# Designing a nanobody against a Marinobacter YHS domain protein

The target is the YHS domain-containing (seleno)protein from Marinobacter, possibly a single domain of it: MGVTWRFASAENRAKFETNPEAYAPVYGGYCAWAVSQGYLAKGDPKHWTVRDGKLYLNYNQDIQDRWLADTENFIRLGNENWPAVLER

The starting nanobody, numbered sequentially rather than by an antibody scheme: QVQLVESGGGLVQAGGSLRLSCAASGSSISEYVMGWYRQAPGKQRDFLAVINIGGTRNYADSVKGRFTISRDNAKNTAYLQMNSLKVEDTAVYYCAAIEFGEDLTEYWGQGTQVTVSS

This is the structural model for those sequences.
């Protein structure tokens, strides 16, 4: 329950929240799950995930859980669709 | 705008198969990403599978290889073929239609019970 919201440390969370430009999200801050499906939806900074040094945002908690259930495939698909999805 | 009704649930022995249907009305499913989810008593709703407009499919690791999502736009229906069912698959299964825009909108069915007995 409480683990979904943890940065690796409180220090890393504070750095992100005070300097978000230095931690620019992938996909321009759009919802990572939506990009994986070939669409755009807004990303919510409250629903962040850091993986392999990259910051991903998702639309809400349900979408974030969906993305996390198959993260490697959704990242692969998102990378295939980005940035071409912007031209839709 | 779209209304979804799931069917095909029921009681099945472990190792068996079921095919769930999600009949849509009010809008064509050709405009939506379609998905399947489940919720067991006392647990959060779990993602199972999605199929996008172009036909690309994604599955949760727990069902990959056993479940297949499909869509038939002419019948305005999405499907979930469930093979090699386990007792752990017992849950209420929900269909969703996902509409993308600046806000993401999800339309949900009422669910169909699947019970897998050993």
């Amino acid at each position: 329950m409480g683990v979904t919201w943890r940065f690796a440390s409180a220090e890393n969370r504070a750095k992100f929240e005070t300097n978000p430009e230095a931690y620019a999200p992938v996909y321009g801050g759009y919802c990572a799950w939506a990009v994986s499906q070939g669409y755009l939806a807004k990303g919510d900074p409250k629903h962040w995930t850091v993986r392999d040094g990259k910051l991903y945002l998702n639309y809400n908690q349900d979408i974030q859980d969906r993305w996390l259930a198959d993260t490697e495939n959704f990242i692969r698909l998102g990378n295939e669709n980005w940035p071409a999805v912007l031209e839709r | 705008q779209v209304q979804l009704v799931e069917s095909g649930g029921g009681l099945v022995q472990a190792g068996g198969s079921l095919r769930l249907s999600c009949a849509a009305s009010g809008s064509s499913i050709s405009e939506y990403v379609m998905g399947w989810y489940r919720q067991a008593p006392g647990k959060q709703r779990d993602f199972l599978a999605v199929i996008n407009i172009g036909g690309t499919r994604n599955y949760a690791d727990s069902v990959k290889g056993r479940f297949t999502i499909s869509r038939d736009n002419a019948k305005n229906t999405a499907y979930l073929q469930m093979n090699s069912l386990k007792v752990e698959d017992t849950a209420v299964y929900y269909c969703a239609a996902i509409e993308f825009g600046e806000d993401l909108t999800e339309y949900w069915g009422q669910g169909t019970q699947v019970t897998v007995s050993s």

Every structure and binding outcome below comes from computation, and none has been measured.

1. The first step makes four changes to the starting design: V50→A in CDR2, and F100→W, E102→V and D103→N in CDR3. The variant ranks lower. It loses two negative charges, shrinks one hydrophobic side chain and enlarges another. Neither design can be placed reliably on the target, so contacts cannot explain the result. The starting design remains the current lead.

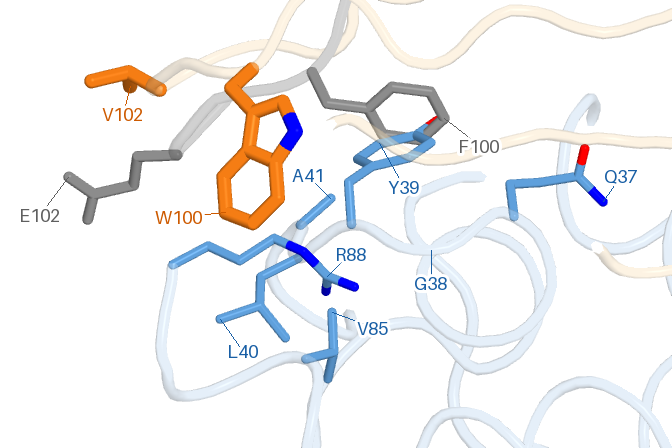
F100→W and E102→V are shown with target Q37, Y39, L40 and A41, with old side chains in gray, new ones in orange and target residues in blue. Only one of the repeated predictions is pictured each time, with dashes for its possible hydrogen bonds; the text goes by what most predictions agree on, which may be fewer bonds.

2. N58→S, in CDR2, is predicted to bind far more tightly and gives a new lead. The nanobody now has a well-defined placement, in which its S58 hydrogen-bonds to target N73 and rests against target F74, both in a helix. Serine is polar like asparagine but shorter, which may let CDR2 settle close to that helix.

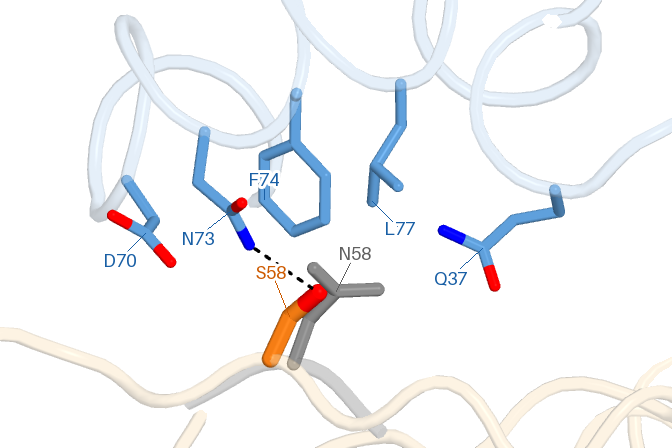
N58→S is shown with target D70, N73, F74 and L77.

3. Together, I53→V and S58→N in CDR2 and F100→G in CDR3 are computed to be unfavorable, and they are dropped. In the current lead, binder F100 lies against target W33, A34, Q37 and Y39, a patch whose two aromatic rings suit a phenyl group. Glycine only grazes target Y39 and L40. Binder V53 loses isoleucine's contact with target Y39, and binder N58 touches target L77 instead of bonding to N73. A backbone hydrogen bond does form between binder G101 and target L40. Losing the ring is a plausible cost, but this step does not isolate it.

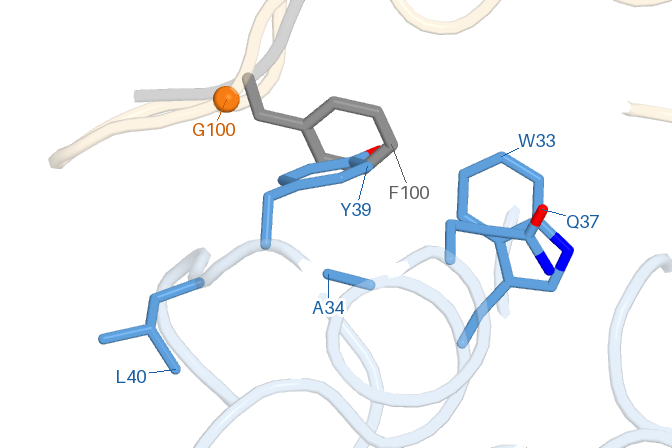
F100→G is shown with target W33, A34, Q37, Y39 and L40.

4. With I98→T, E102→D and L104→I in CDR3, the design ranks higher, and all three are carried forward. Binder T98 keeps the contact with target W33. Binder D102 makes a backbone-to-backbone hydrogen bond with target K42, which the glutamate hardly reached. Binder I104 sits against target A41, Y59 and I63, a largely hydrophobic group, giving up leucine's contact with target W33 and its backbone bond to target Y59. Binder D103 also comes to rest on target Y59. CDR3 appears to fit the target's loops better, though no single change can take the credit.

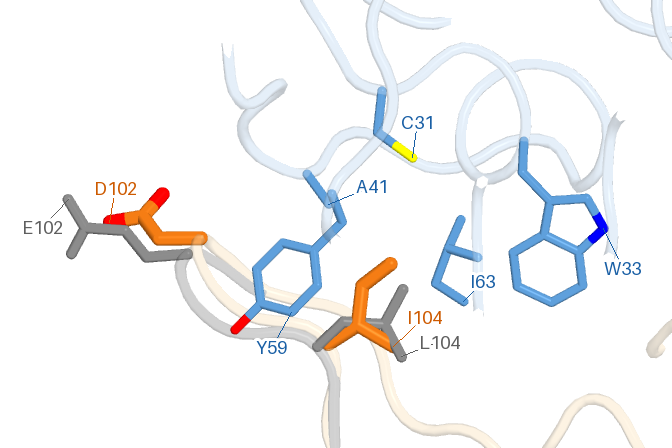
L104→I and E102→D are shown with target W33, A41, Y59 and I63.

5. V33→H, in CDR1, is predicted to be deleterious and is not kept. Valine touches target Y39; histidine preserves that contact and adds a hydrogen bond to target Q37. Elsewhere, two backbone hydrogen bonds appear, but binder Y37 loses its packing against target R66, as does binder I104 against target I63. The bulkier ring may gain locally while disturbing the wider fit.

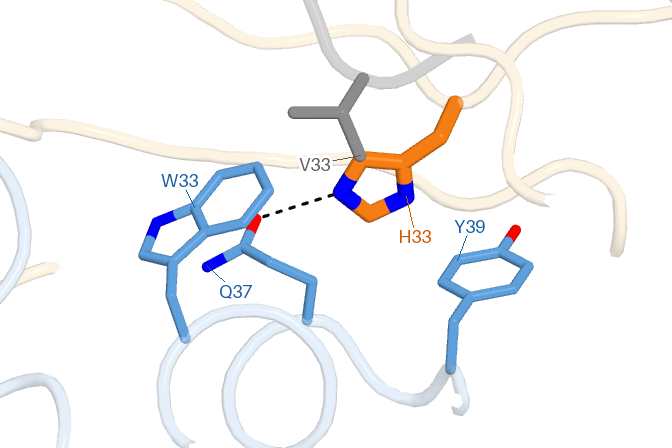
V33→H is shown with target W33, Q37 and Y39.

6. The CDR2 change V50→F ranks lower, so valine stays. Valine only brushes target Q37, whereas phenylalanine presses against it. The added contact does not explain the loss, although a large nonpolar ring may be a poor partner for a polar amide.

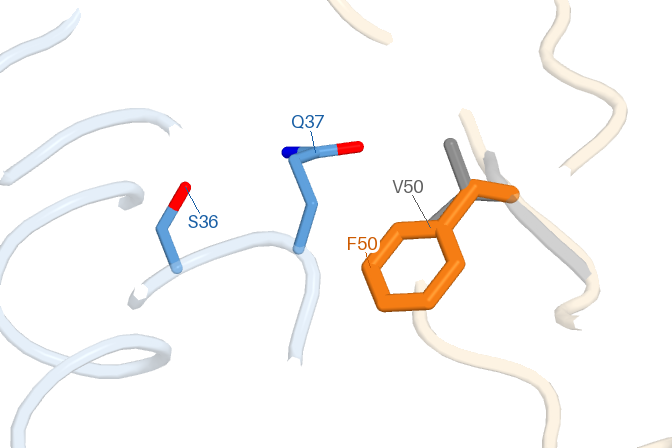
V50→F is shown with target S36 and Q37, with the old binder overlaid on the new pose.

7. Combining F100→W, D102→S and E106→S in CDR3 gives a variant predicted to bind far more weakly, and the current lead stands. The variant has no reliable placement. In the lead, binder F100 covers the patch around target W33, binder D102 bonds to the backbone of target K42, and binder E106 forms a salt bridge with target R66. Serine cannot make that charge pair and tryptophan may be too large for the patch, but the effects cannot be separated.

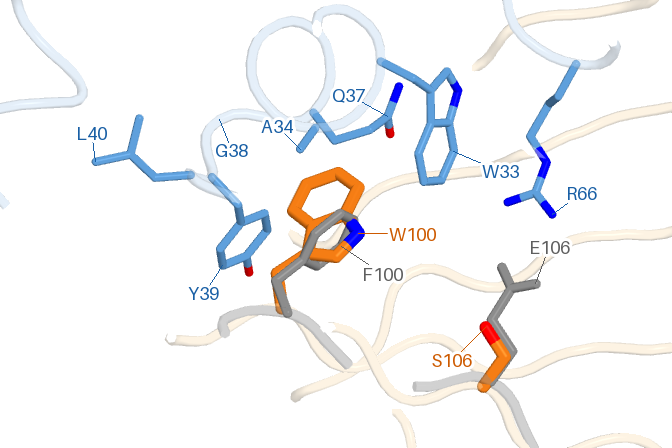
F100→W and E106→S are shown with target W33, Q37, Y39 and R66, with the variant overlaid on the earlier design's pose.

8. S58→N, now on its own, is computed to be unfavorable, and serine is retained. In the current lead, binder S58 makes only glancing contact with target N73 and L77, while asparagine lies more fully against L77. As in step 2, serine is preferred, which suggests that small size matters more here than the amount of contact.

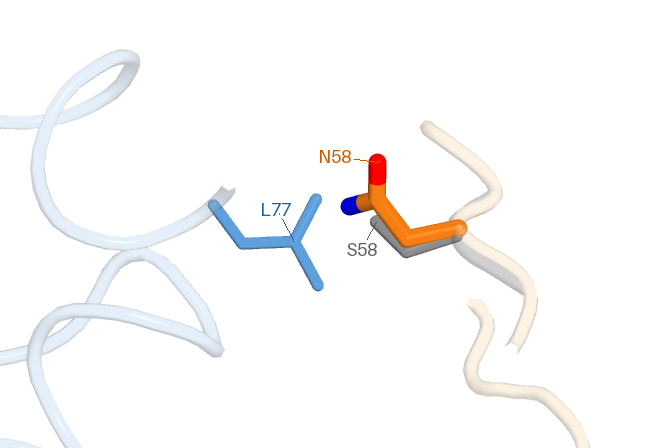
S58→N is shown with target L77, with the old binder overlaid on the new pose.

9. This step changes all three CDRs with V33→P, S58→D, F100→I and G101→A. It ranks far lower and is discarded. No dependable binding geometry remains, so only general chemistry offers reasons. Proline restricts the backbone, alanine removes glycine's flexibility, isoleucine lacks the flat ring that lay against target W33 and Y39, and aspartate adds charge beside a target helix. Any of these could contribute.

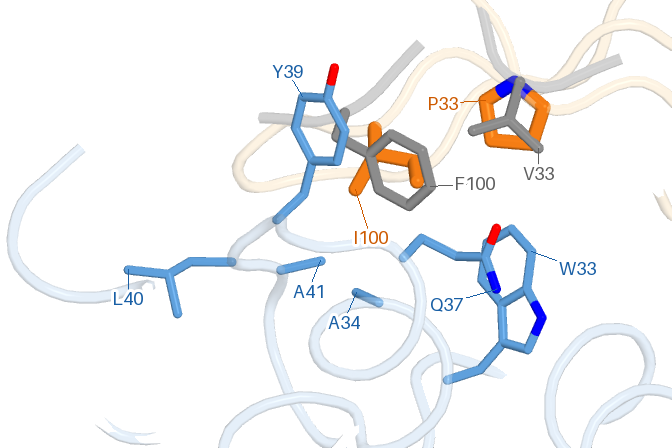
F100→I and V33→P are shown with target W33, A34, Q37 and Y39.

10. With S58→E, the nanobody is predicted to bind more weakly, so serine stays again. Glutamate reaches further, lying along target N73, F74 and L77 and forming a salt bridge with target R76. It also brings its negative charge near target D70. That repulsion, or simply the extra bulk, may outweigh the new salt bridge.

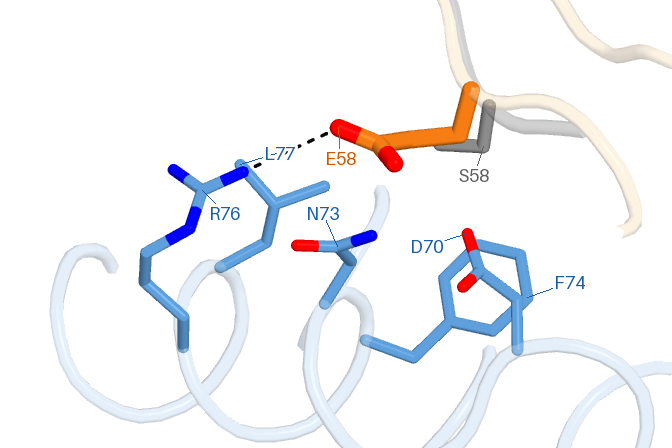
S58→E is shown with target D70, N73, F74, R76 and L77.

11. Y59→V, in the binder's CDR2, is predicted to be neutral, and the lead keeps its tyrosine. Either residue only skims target D70, so this side chain probably contributes little to the interface.

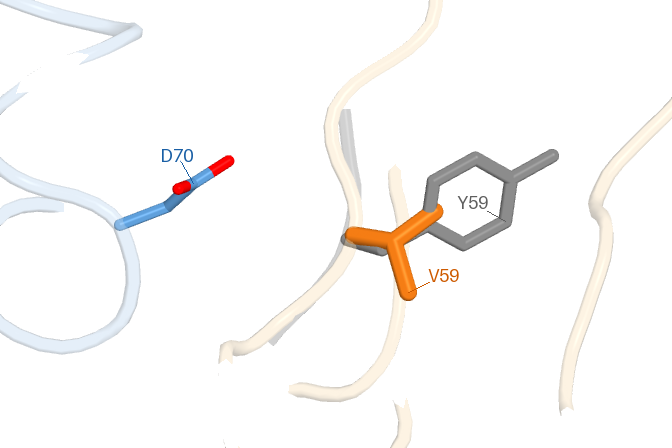
The binder change Y59→V is shown with target D70.

12. V33→A is predicted to be beneficial and joins the current lead. Alanine still touches target Y39. Nearby, target Q37 loses its contact with binder F100 and gains a hydrogen bond with binder S58. Read alongside the histidine of step 5, this suggests that a small residue at binder position 33 leaves room for a better fit in this pose.

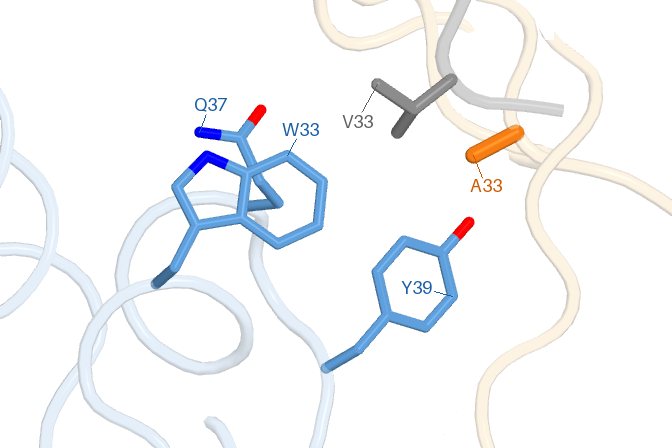
V33→A is shown with target W33, Q37 and Y39.

13. The single change F100→N ranks far lower and is rejected. Asparagine still touches target Y39 and hydrogen-bonds to the backbone of target L40, but the ring's contacts with target W33 and A34 disappear. The nanobody shifts, and its framework residue Y37 loses both its hydrogen bond and its packing with target R66. This step isolates binder position 100, and it suggests that the phenyl ring is an anchor that new polar contacts do not replace.

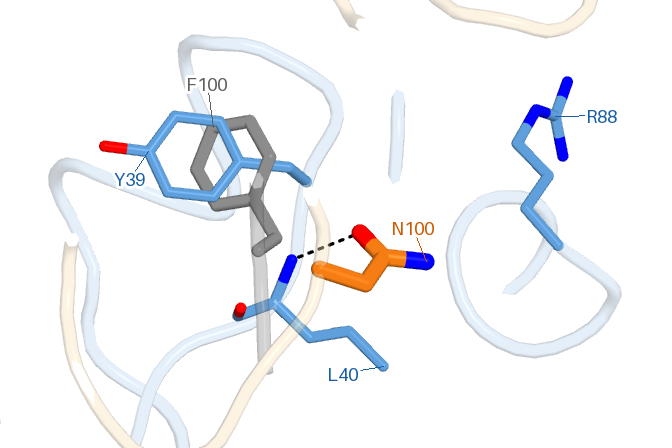
F100→N is shown with target Y39, L40 and R88, with the old binder overlaid on the new pose.

14. D103→G, in CDR3, is computed to be unfavorable, so aspartate remains. Binder D103 forms a salt bridge with target K42 and both hydrogen-bonds to and leans on target Y59. Glycine has only faint contact with target A41 and Y59. Other contacts rearrange, but losing the carboxylate's interactions is the simplest explanation.

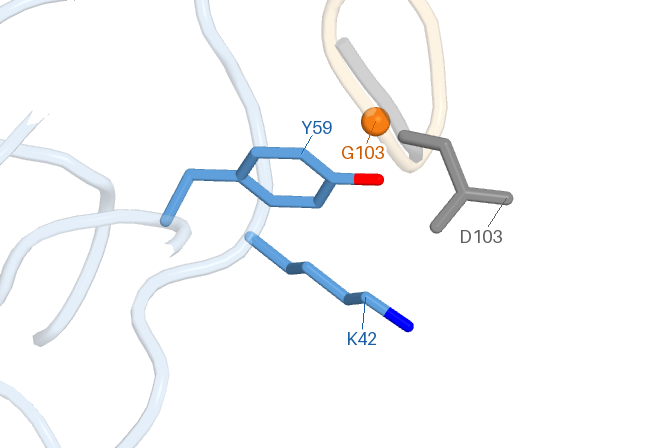
D103→G is shown with target K42 and Y59.

15. Shortening a CDR3 acid with E106→D is predicted to be strongly deleterious, and the lead is unchanged. The salt bridge with target R66 survives, but the binder's carboxylate now sits near the negatively charged target D62. Hydrogen bonds from binder Y37 to target R66 and from binder S58 to target Q37 are among the contacts lost. In this setting, glutamate's extra methylene may let it reach the arginine while avoiding the neighboring acid.

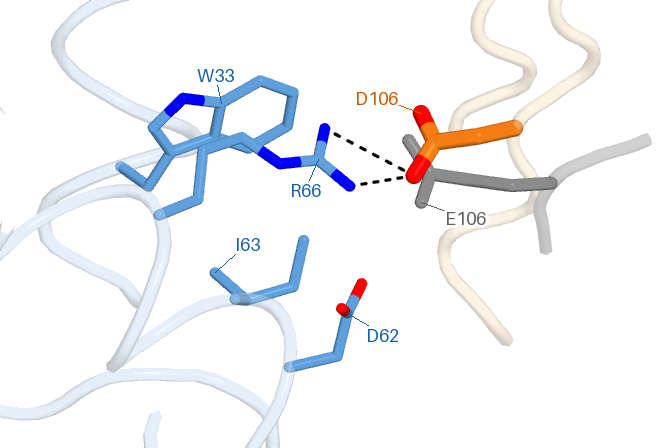
E106→D is shown with target W33, D62, I63 and R66.

16. The combination of A33→V, E99→D and E106→D ranks lower and is set aside. Binder position 33 touches target Y39 with either residue, and binder position 99 has no lasting target contact before or after. Binder D106 again pairs with target R66 while lying near target D62, and binder S58 again loses its bond to target Q37. The direction agrees with steps 12 and 15, although the contacts do not clearly explain why the loss is smaller than with E106→D alone.

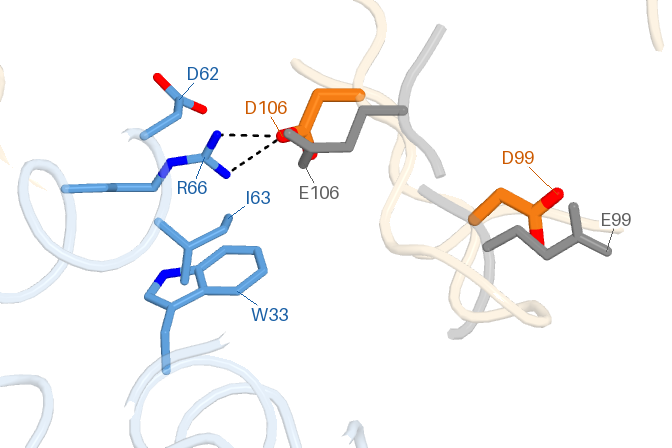
E106→D and E99→D are shown with target W33, D62, I63 and R66.

17. A33→V and E106→D are now joined by T56→D and R57→T in CDR2. The variant is predicted to bind more tightly, and all four changes enter the current lead. Binder positions 56 and 57 previously made no lasting contact; now D56 rests on target L77 and T57 makes a backbone hydrogen bond to target N73. The pose moves, bringing binder F47 onto target A69 and binder V50 onto target F74. Binder N52 and I53 lose interactions with target Y39, and binder V33 meets target Q37. Binder D106 still lies near target D62 as it pairs with R66. Since the other two changes also appear in step 16, the CDR2 pair probably drives the gain, though its members are not tested separately.

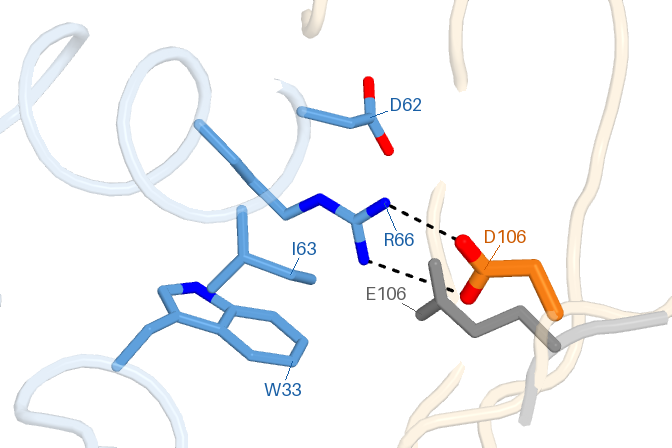
E106→D is shown with target W33, D62, I63 and R66.

18. With I53→L and Y59→S in CDR2 and D106→N in CDR3, the design ranks far lower, and none of the changes is kept. The nanobody can no longer be placed with confidence. In the lead, binder I53 scarcely reaches target Y39, binder Y59 makes a backbone hydrogen bond to target D70, and binder D106 pairs with target R66. Asparagine would relieve the repulsion from target D62 but also remove the salt bridge. That loss is a plausible cause, though the other two changes may share the blame.

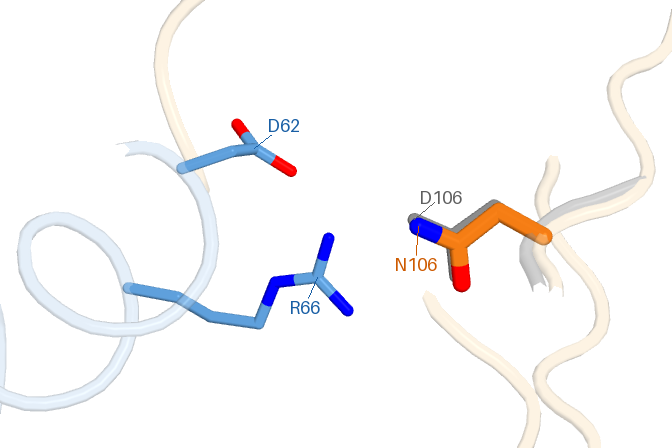
D106→N is shown with target D62 and R66, with the variant overlaid on the earlier design's pose.

The best design overall comes from step 17. It differs from the start by T56→D, R57→T, N58→S, I98→T, E102→D, L104→I and E106→D. It ranks far higher than the start, and its interface is predicted with confidence.

Its sequence: QVQLVESGGGLVQAGGSLRLSCAASGSSISEYVMGWYRQAPGKQRDFLAVINIGGDTSYADSVKGRFTISRDNAKNTAYLQMNSLKVEDTAVYYCAATEFGDDITDYWGQGTQVTVSS

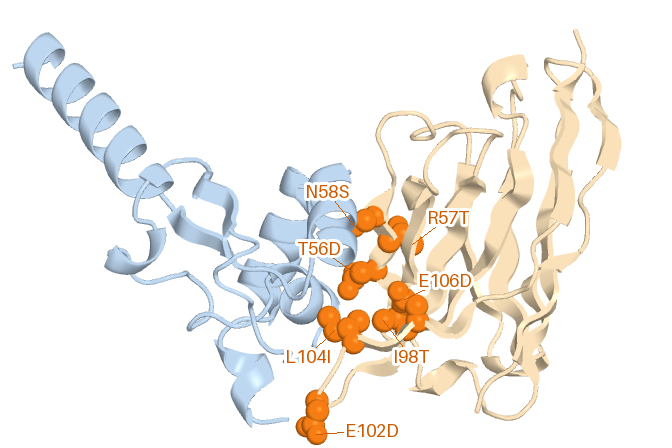
The whole final complex is shown with the target in pale blue, the binder in pale orange and the side chains that differ from the start as orange spheres.

For this target, the predictions favor a CDR3 that combines hydrophobic packing with well-placed acids. Phenylalanine at binder position 100 covers target W33, A34, Q37 and Y39, and aspartate at 103 engages target K42 and Y59; single changes support both. An acid at binder position 106 pairs with target R66. Glutamate is strongly preferred in the direct comparison, although the best design accommodates aspartate. Binder T98 on target W33 and binder I104 on target A41, Y59 and I63 complete this side, with support only from a combined change.

On the CDR2 side, the predictions favor compact residues against the target surface from A69 to L77: serine at binder position 58, valine at 50, and aspartate with threonine at 56 and 57. Binder position 33 in CDR1 suits alanine or valine, depending on the pose. The framework also takes part, with binder Y37 and F47 against target R66 and binder K64 paired with target D70.

The predictions disfavor replacing binder F100, removing the charge at 103 or, less certainly, at 106, and placing larger side chains at 33, 50 or 58, even when those side chains add contacts.